The target is a carrier domain-containing protein from Pseudomonadota: MTEDEIRAAVLAALTGVAPDIEDETVDPATPFRDQFDFDSMDLLNFAIALHRSLGVEIPEIDYPKVASLEGCLGYLSGKLQDA

The starting binder is a nanobody: QVQLQESGGGLVQAGGSLRLSCAASGRPFRIIETGWYRQAPGKEREFVATIDLMATLKYADSVKGRFTISRDNAKNTVYLQMNSLKPEDTAVYYCAANAVLIIGGEVDPGSLTEYWGQGTQVTVSS

The site is mostly helical. It combines the target's hydrophobic M41, L43, L44 and I48 with its polar S40 and Y63 and charged R33 and E60, while a target loop supplies F38 and D39. The nanobody meets this surface with all three binding loops, CDR1, CDR2 and CDR3. Residues are numbered sequentially along each chain, not by an antibody scheme.

All structures here are computed, and every effect on binding is a judgment from a predicted interface, not a measurement. Each variant mutates the binder and is built on, and compared with, the running best, which is initially the starting design.

In CDR2, D52 hydrogen-bonds to target S40. What does D52→P do?

The modelled interaction gets weaker, and the starting design stays. The variant cannot be placed reliably on the target, so its contacts are unknown. Proline lacks aspartate's polar group and restricts the backbone, and either could be the cost.

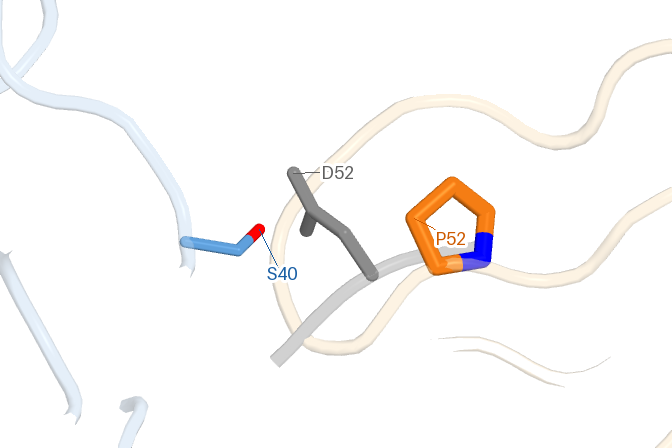
D52→P is shown beside target S40, with the old side chain in gray, the new one in orange and the target in blue. Only one of the repeated predictions is pictured each time, with dashes for its possible hydrogen bonds; the description keeps to bonds found in a majority of the models.

I32 in CDR1 rests against target S40 and L44. How does the design fare with I32→V, which removes one carbon?

The modelled interaction is about the same, and the mutation is not kept. Valine still meets target S40 and trades L44 for M41, while binder L53 loses touch with target E60. Exchanging one hydrophobic neighbour for another may roughly balance out.

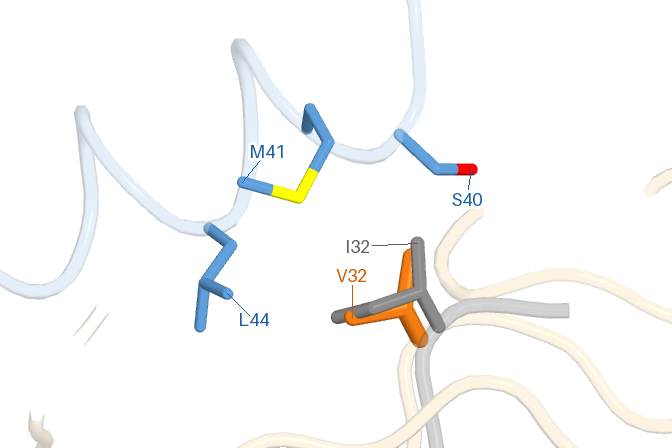
I32→V is shown with target S40, M41 and L44.

M54 in CDR2 lies against target R33, D39 and L43. What follows from M54→F?

The modelled interaction gets stronger, making this the running best. Phenylalanine keeps those neighbours and adds target F38, S40 and A67, suggesting that a broad ring fills the space better than a slender chain.

Elsewhere, binder R30 shifts from target E60 to L44, and binder E106 forms a salt bridge with target R52. Binder D52 gives up its hydrogen bond to target S40, and binder L112 leaves target M41.

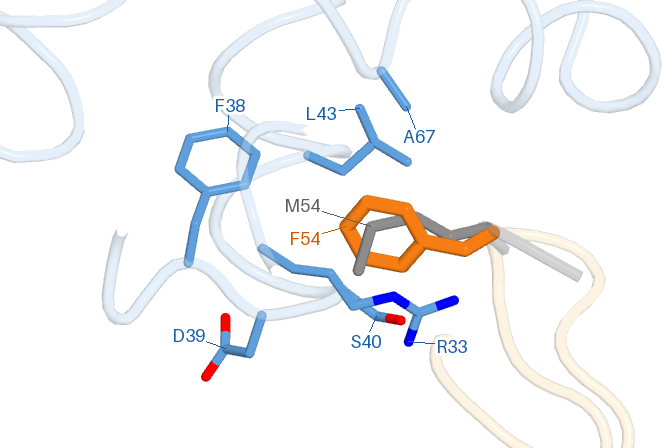
M54→F is shown among target R33, F38, D39, S40, L43 and A67.

Binder D52 now makes a salt bridge with target R33. What is the effect of D52→S?

The modelled interaction becomes much weaker, so aspartate stays. No dependable arrangement of the complex emerges. Serine is polar but shorter and uncharged, so this result, like the one for proline, suggests that the carboxylate matters.

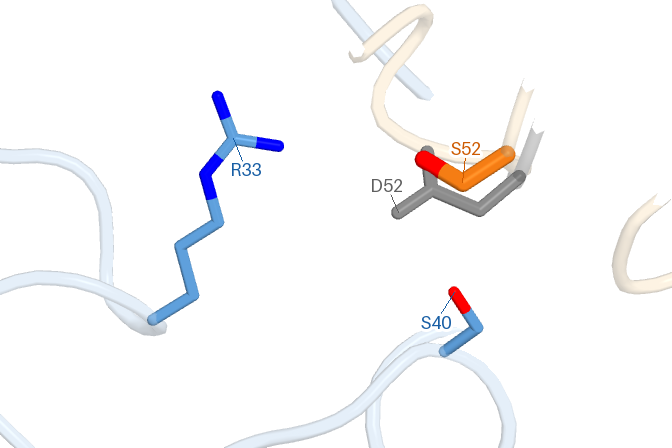
D52→S is shown near target R33 and S40.

L53 in CDR2 touches target S40, L44 and Y63, and also has a backbone hydrogen bond to S40. How does L53→M compare?

It weakens the modelled interaction and is set aside. Methionine reaches the same residues, and binder R30 regains target E60, but the backbone hydrogen bond is absent. Branched leucine may seat the loop better than a more flexible chain does.

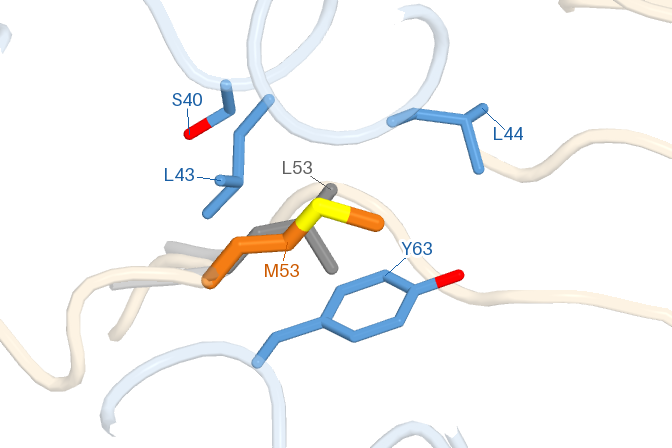
L53→M is shown with target S40, L43, L44 and Y63.

In CDR3, V107 sits against target L44 and I48. What does the extra carbon of V107→I do?

It leaves the modelled interaction essentially unchanged, and the running best keeps valine. Isoleucine touches target I48 but no longer L44, so the added bulk seems to bring no extra packing here.

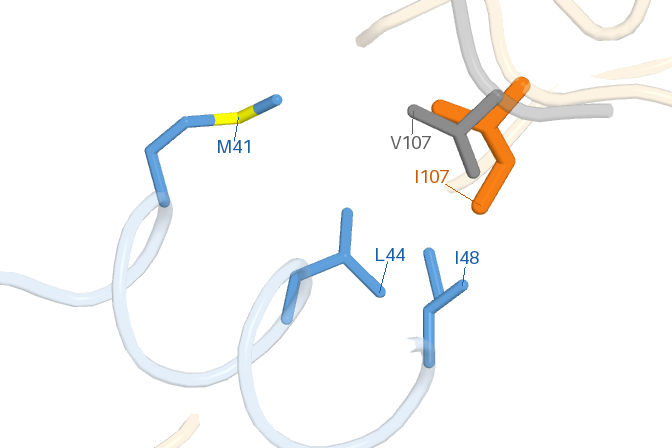
V107→I is shown beside target M41, L44 and I48.

Binder I31 has no consistent partner, I32 now touches target S40, M41 and L44, and binder V107 touches target L44 and I48. What happens with I31→N + I32→V + V107→I?

Together they strengthen the modelled interaction, and all three enter the running best. N31 grazes target E60, V32 meets target S40 and M41, and I107 covers target L44 and I48. Binder R71 gains a salt bridge with target E60, while binder E106 loses its bridge to target R52. Binder R30 moves from target L44 to E60, and binder V100 from target M41 to L44.

The mutations at 32 and 107 each made little difference alone, which makes position 31 a candidate, but the gain could also depend on the combination.

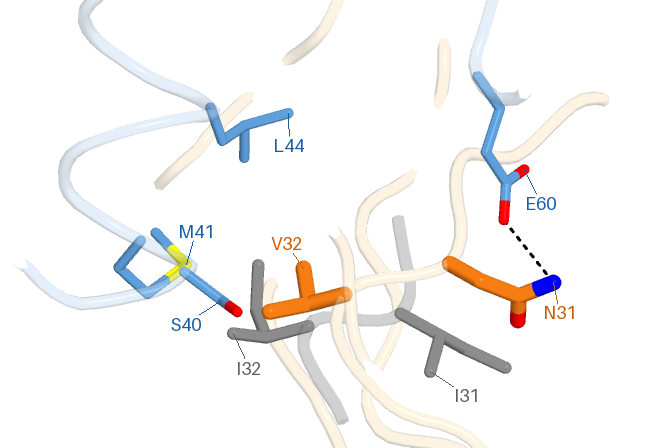
I32→V and I31→N are shown with target S40, M41, L44 and E60.

Binder N31 brushes target E60, while in CDR2 A55 rests on target P64 and T56 hydrogen-bonds to target R33. What comes of N31→I + A55→D + T56→V?

The modelled interaction is far weaker, with no trustworthy placement of the binder, and none of the mutations is kept. Aspartate may put a charge against the target's nonpolar proline, and valine lacks threonine's hydroxyl. Those effects cannot be separated from the return of I31.

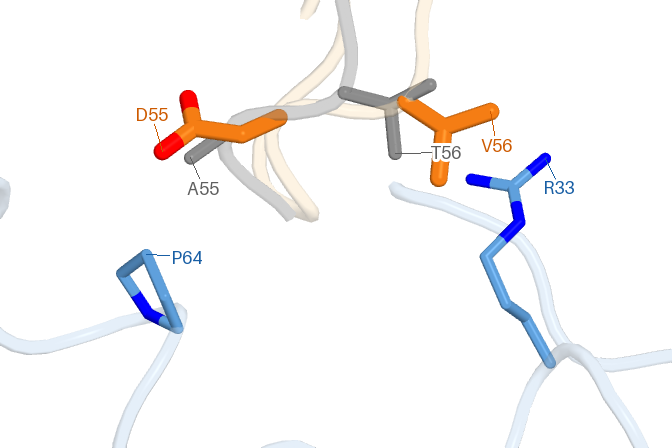
T56→V and A55→D are shown near target R33 and P64.

Binder F54 is surrounded by target R33, F38, D39, S40, L43 and A67. With CDR1 and CDR3 now altered, what does the reversal F54→M do?

The modelled interaction gets weaker, and phenylalanine stays. Methionine holds target R33, F38, D39 and L43 but misses S40 and A67, and the bridge from binder R71 to target E60 disappears. The ring's broader reach appears useful in both backgrounds.

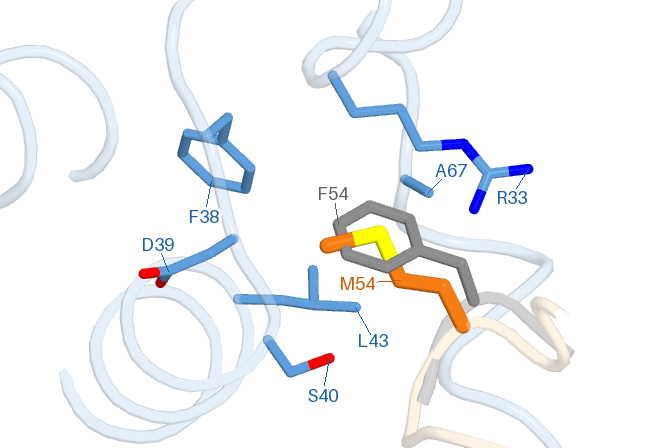
F54→M is shown among target R33, F38, D39, S40, L43 and A67.

Binder N31 makes only glancing contact with target E60. How does the design respond to N31→A?

There is no appreciable change in the modelled interaction, and asparagine is retained. Alanine skims target E60 in the same way, although binder R71 loses its salt bridge to that residue. Neither the asparagine amide nor that bridge seems essential.

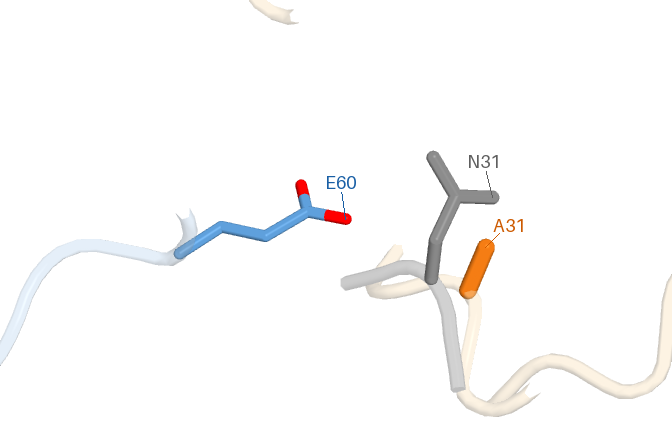
N31→A is shown next to target E60.

P109 in CDR3 leans on target I48. What is the result of P109→L?

A weaker modelled interaction leaves proline in place. Leucine touches target L44 and N45 as well as I48, so the contacts do not explain the loss. Proline's rigid ring may help hold CDR3 in shape.

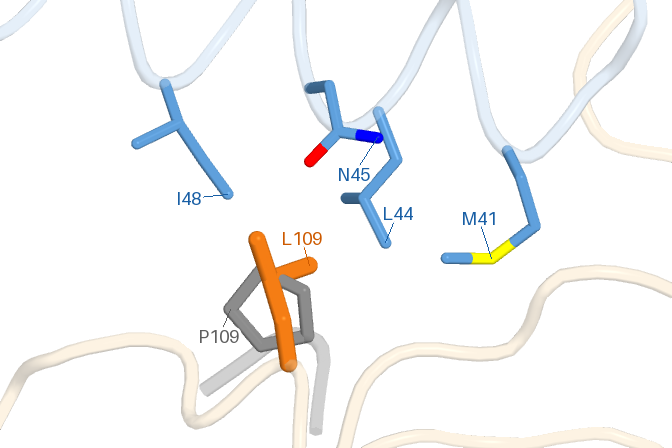
P109→L is shown with target M41, L44, N45 and I48.

Binder T56 hydrogen-bonds to target R33. What happens when T56→Y puts its hydroxyl at the end of an aromatic ring?

The modelled interaction weakens, and the variant is dropped. Tyrosine lies against target R33 without the hydrogen bond, while binder L53 gains a backbone hydrogen bond to target S40. A small polar side chain probably suits this spot beside the arginine better than a bulky one.

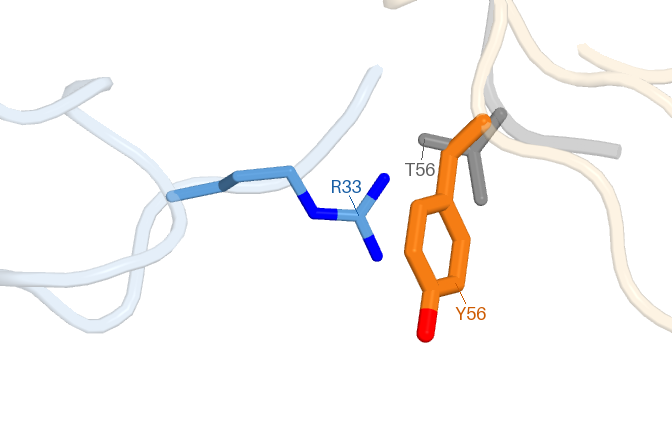
T56→Y is shown beside target R33.

Binder L53 nestles against target S40, L44 and Y63. How does L53→F fare?

The modelled interaction gets much weaker, so leucine remains. The prediction gives no reliable complex to inspect. Since methionine also did worse, the position seems to depend on leucine's shape as well as its hydrophobicity, and a ring may be too large.

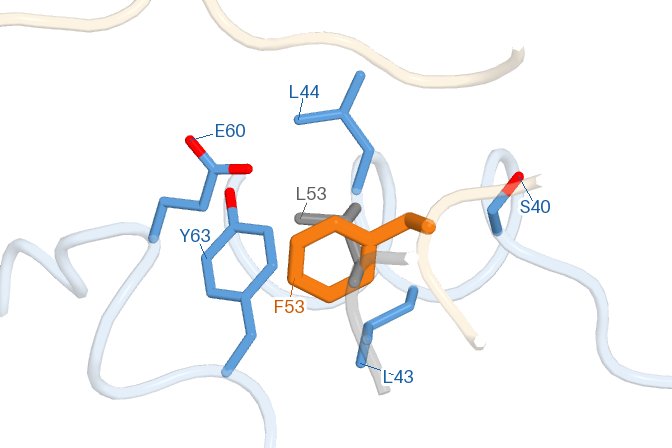
L53→F is shown with target S40, L43, L44, E60 and Y63.

Binder R30 touches target E60 and hydrogen-bonds to target Y63. In CDR2, L53 meets target S40, L44 and Y63, and F54 fills the space lined by target R33, F38, D39, S40, L43 and A67. What does R30→L + L53→M + F54→W do?

The modelled interaction weakens sharply, the binder finds no convincing position, and the running best stands. L53→M was already unfavorable alone, and tryptophan may overfill the space at 54. This variant cannot tell us what R30→L does by itself.

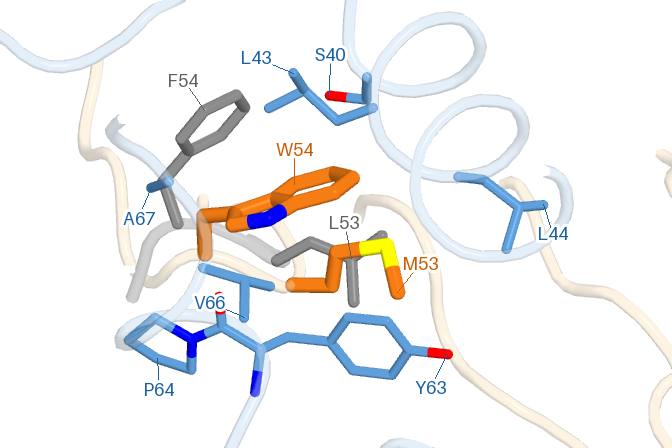
F54→W and L53→M are shown with target S40, L43, L44, Y63, P64, V66 and A67.

R30 in CDR1 still lies against target E60 and hydrogen-bonds to target Y63. What is the effect of R30→I?

The modelled interaction gets stronger, and this variant becomes the running best. Isoleucine gives up the hydrogen bond but touches target L44 as well as E60. Binder N31 gains a backbone hydrogen bond to target E60, and binder V100 picks up target M41. A compact hydrophobic side chain plausibly suits target L44 and lets CDR1 settle more snugly.

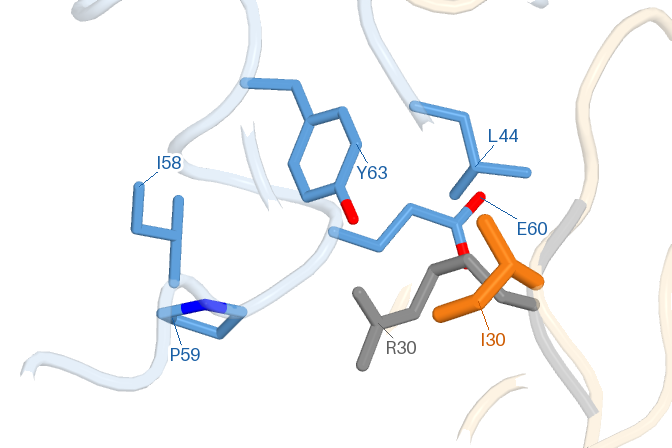
R30→I is shown among target L44, I58, P59, E60 and Y63.

Binder N31 now has that backbone bond to target E60, F54 keeps its neighbours from target R33 to A67, and binder I107 covers target L44 and I48. What follows from N31→I + F54→M + I107→V, each a return to the starting residue?

The result is a far weaker modelled interaction, and the mutations are discarded. I31 keeps the backbone bond and V107 keeps the same partners, but M54 lacks the ring's contacts with target F38 and A67. Binder D52 regains its hydrogen bond to target S40, while binder L53, A55 and V100 lose target S40, P64 and M41, respectively.

F54→M alone cost less in an earlier background, so the other reversals may contribute, although their own contacts do not show how.

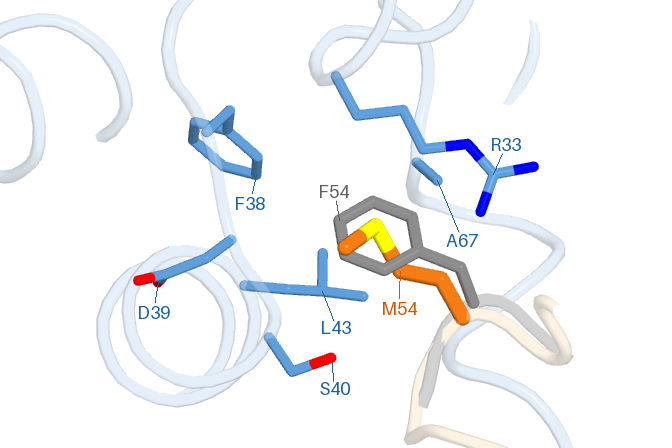
F54→M is shown with target R33, F38, D39, S40, L43 and A67.

The neighbours of binder F54 include the target's charged R33 and D39 and its nonpolar F38, L43 and A67. How does F54→D compare?

It makes the modelled interaction weaker and is not carried forward. Aspartate forms a salt bridge with target R33 and still touches L43, but loses target F38, D39, S40 and A67. Binder L53 shifts from target S40 to L43. The charge pair apparently does not repay the loss of the ring's packing.

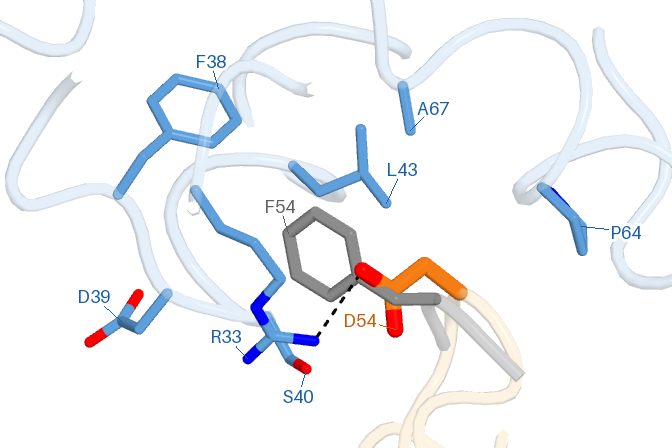
F54→D is shown among target R33, F38, D39, S40, L43, P64 and A67.

Binder V32 touches target S40 and M41, F54 occupies its usual place by target R33, F38 and L43, and I102 in CDR3 has no lasting contact with the target. What happens with V32→P + F54→M + I102→V?

The modelled interaction gets much weaker, no reliable complex is predicted, and the running best is unchanged. Losing the ring at 54 probably accounts for part of this, and proline may distort CDR1. The share of each mutation, including I102→V, is unresolved.

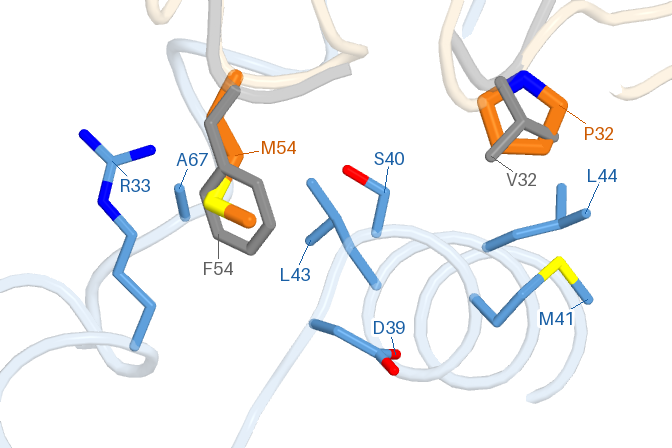
F54→M and V32→P are shown with target R33, D39, S40, M41, L43, L44 and A67.

The best design overall carries R30→I + I31→N + I32→V + M54→F + V107→I: QVQLQESGGGLVQAGGSLRLSCAASGRPFINVETGWYRQAPGKEREFVATIDLFATLKYADSVKGRFTISRDNAKNTVYLQMNSLKPEDTAVYYCAANAVLIIGGEIDPGSLTEYWGQGTQVTVSS

Its modelled interaction is much stronger than that of the starting design, though the interface is predicted with only moderate confidence.

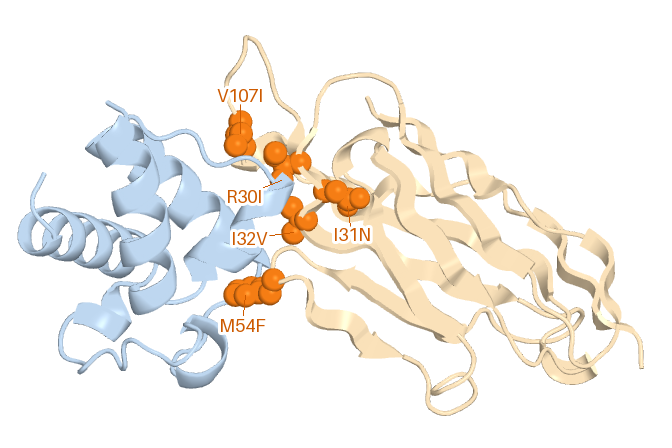
The whole final complex is shown with the target in pale blue, the binder in pale orange and the side chains that differ from the start as orange spheres.

Against this target, the predictions favor a closely fitted CDR2. The clearest preference is for phenylalanine at binder position 54, spanning target R33, F38, D39, S40, L43 and A67. Beside it they favor leucine at 53, against target S40 and Y63, and aspartate at 52, paired with target R33.

In CDR1 they favor isoleucine over arginine at 30, next to target L44 and E60. Position 31 reaches target E60 through a backbone hydrogen bond, and alanine did about as well as asparagine where it was tried. Valine or isoleucine serves at 32. In CDR3, the binder's nonpolar V100, I107, P109 and L112 cover the target's M41, L44 and I48, with valine and isoleucine comparable at 107 when exchanged alone.

The predictions argue against proline or serine at binder position 52, methionine or phenylalanine at 53, methionine or aspartate at 54, tyrosine at 56 and leucine at 109. Binder L30, P32, W54, D55, V56 and V102 appear only in unfavorable combinations, so their separate effects remain open. Overall, the predictions favor hydrophobic side chains matched in shape to each spot, together with the acidic residue at 52, over simply adding bulk or contacts.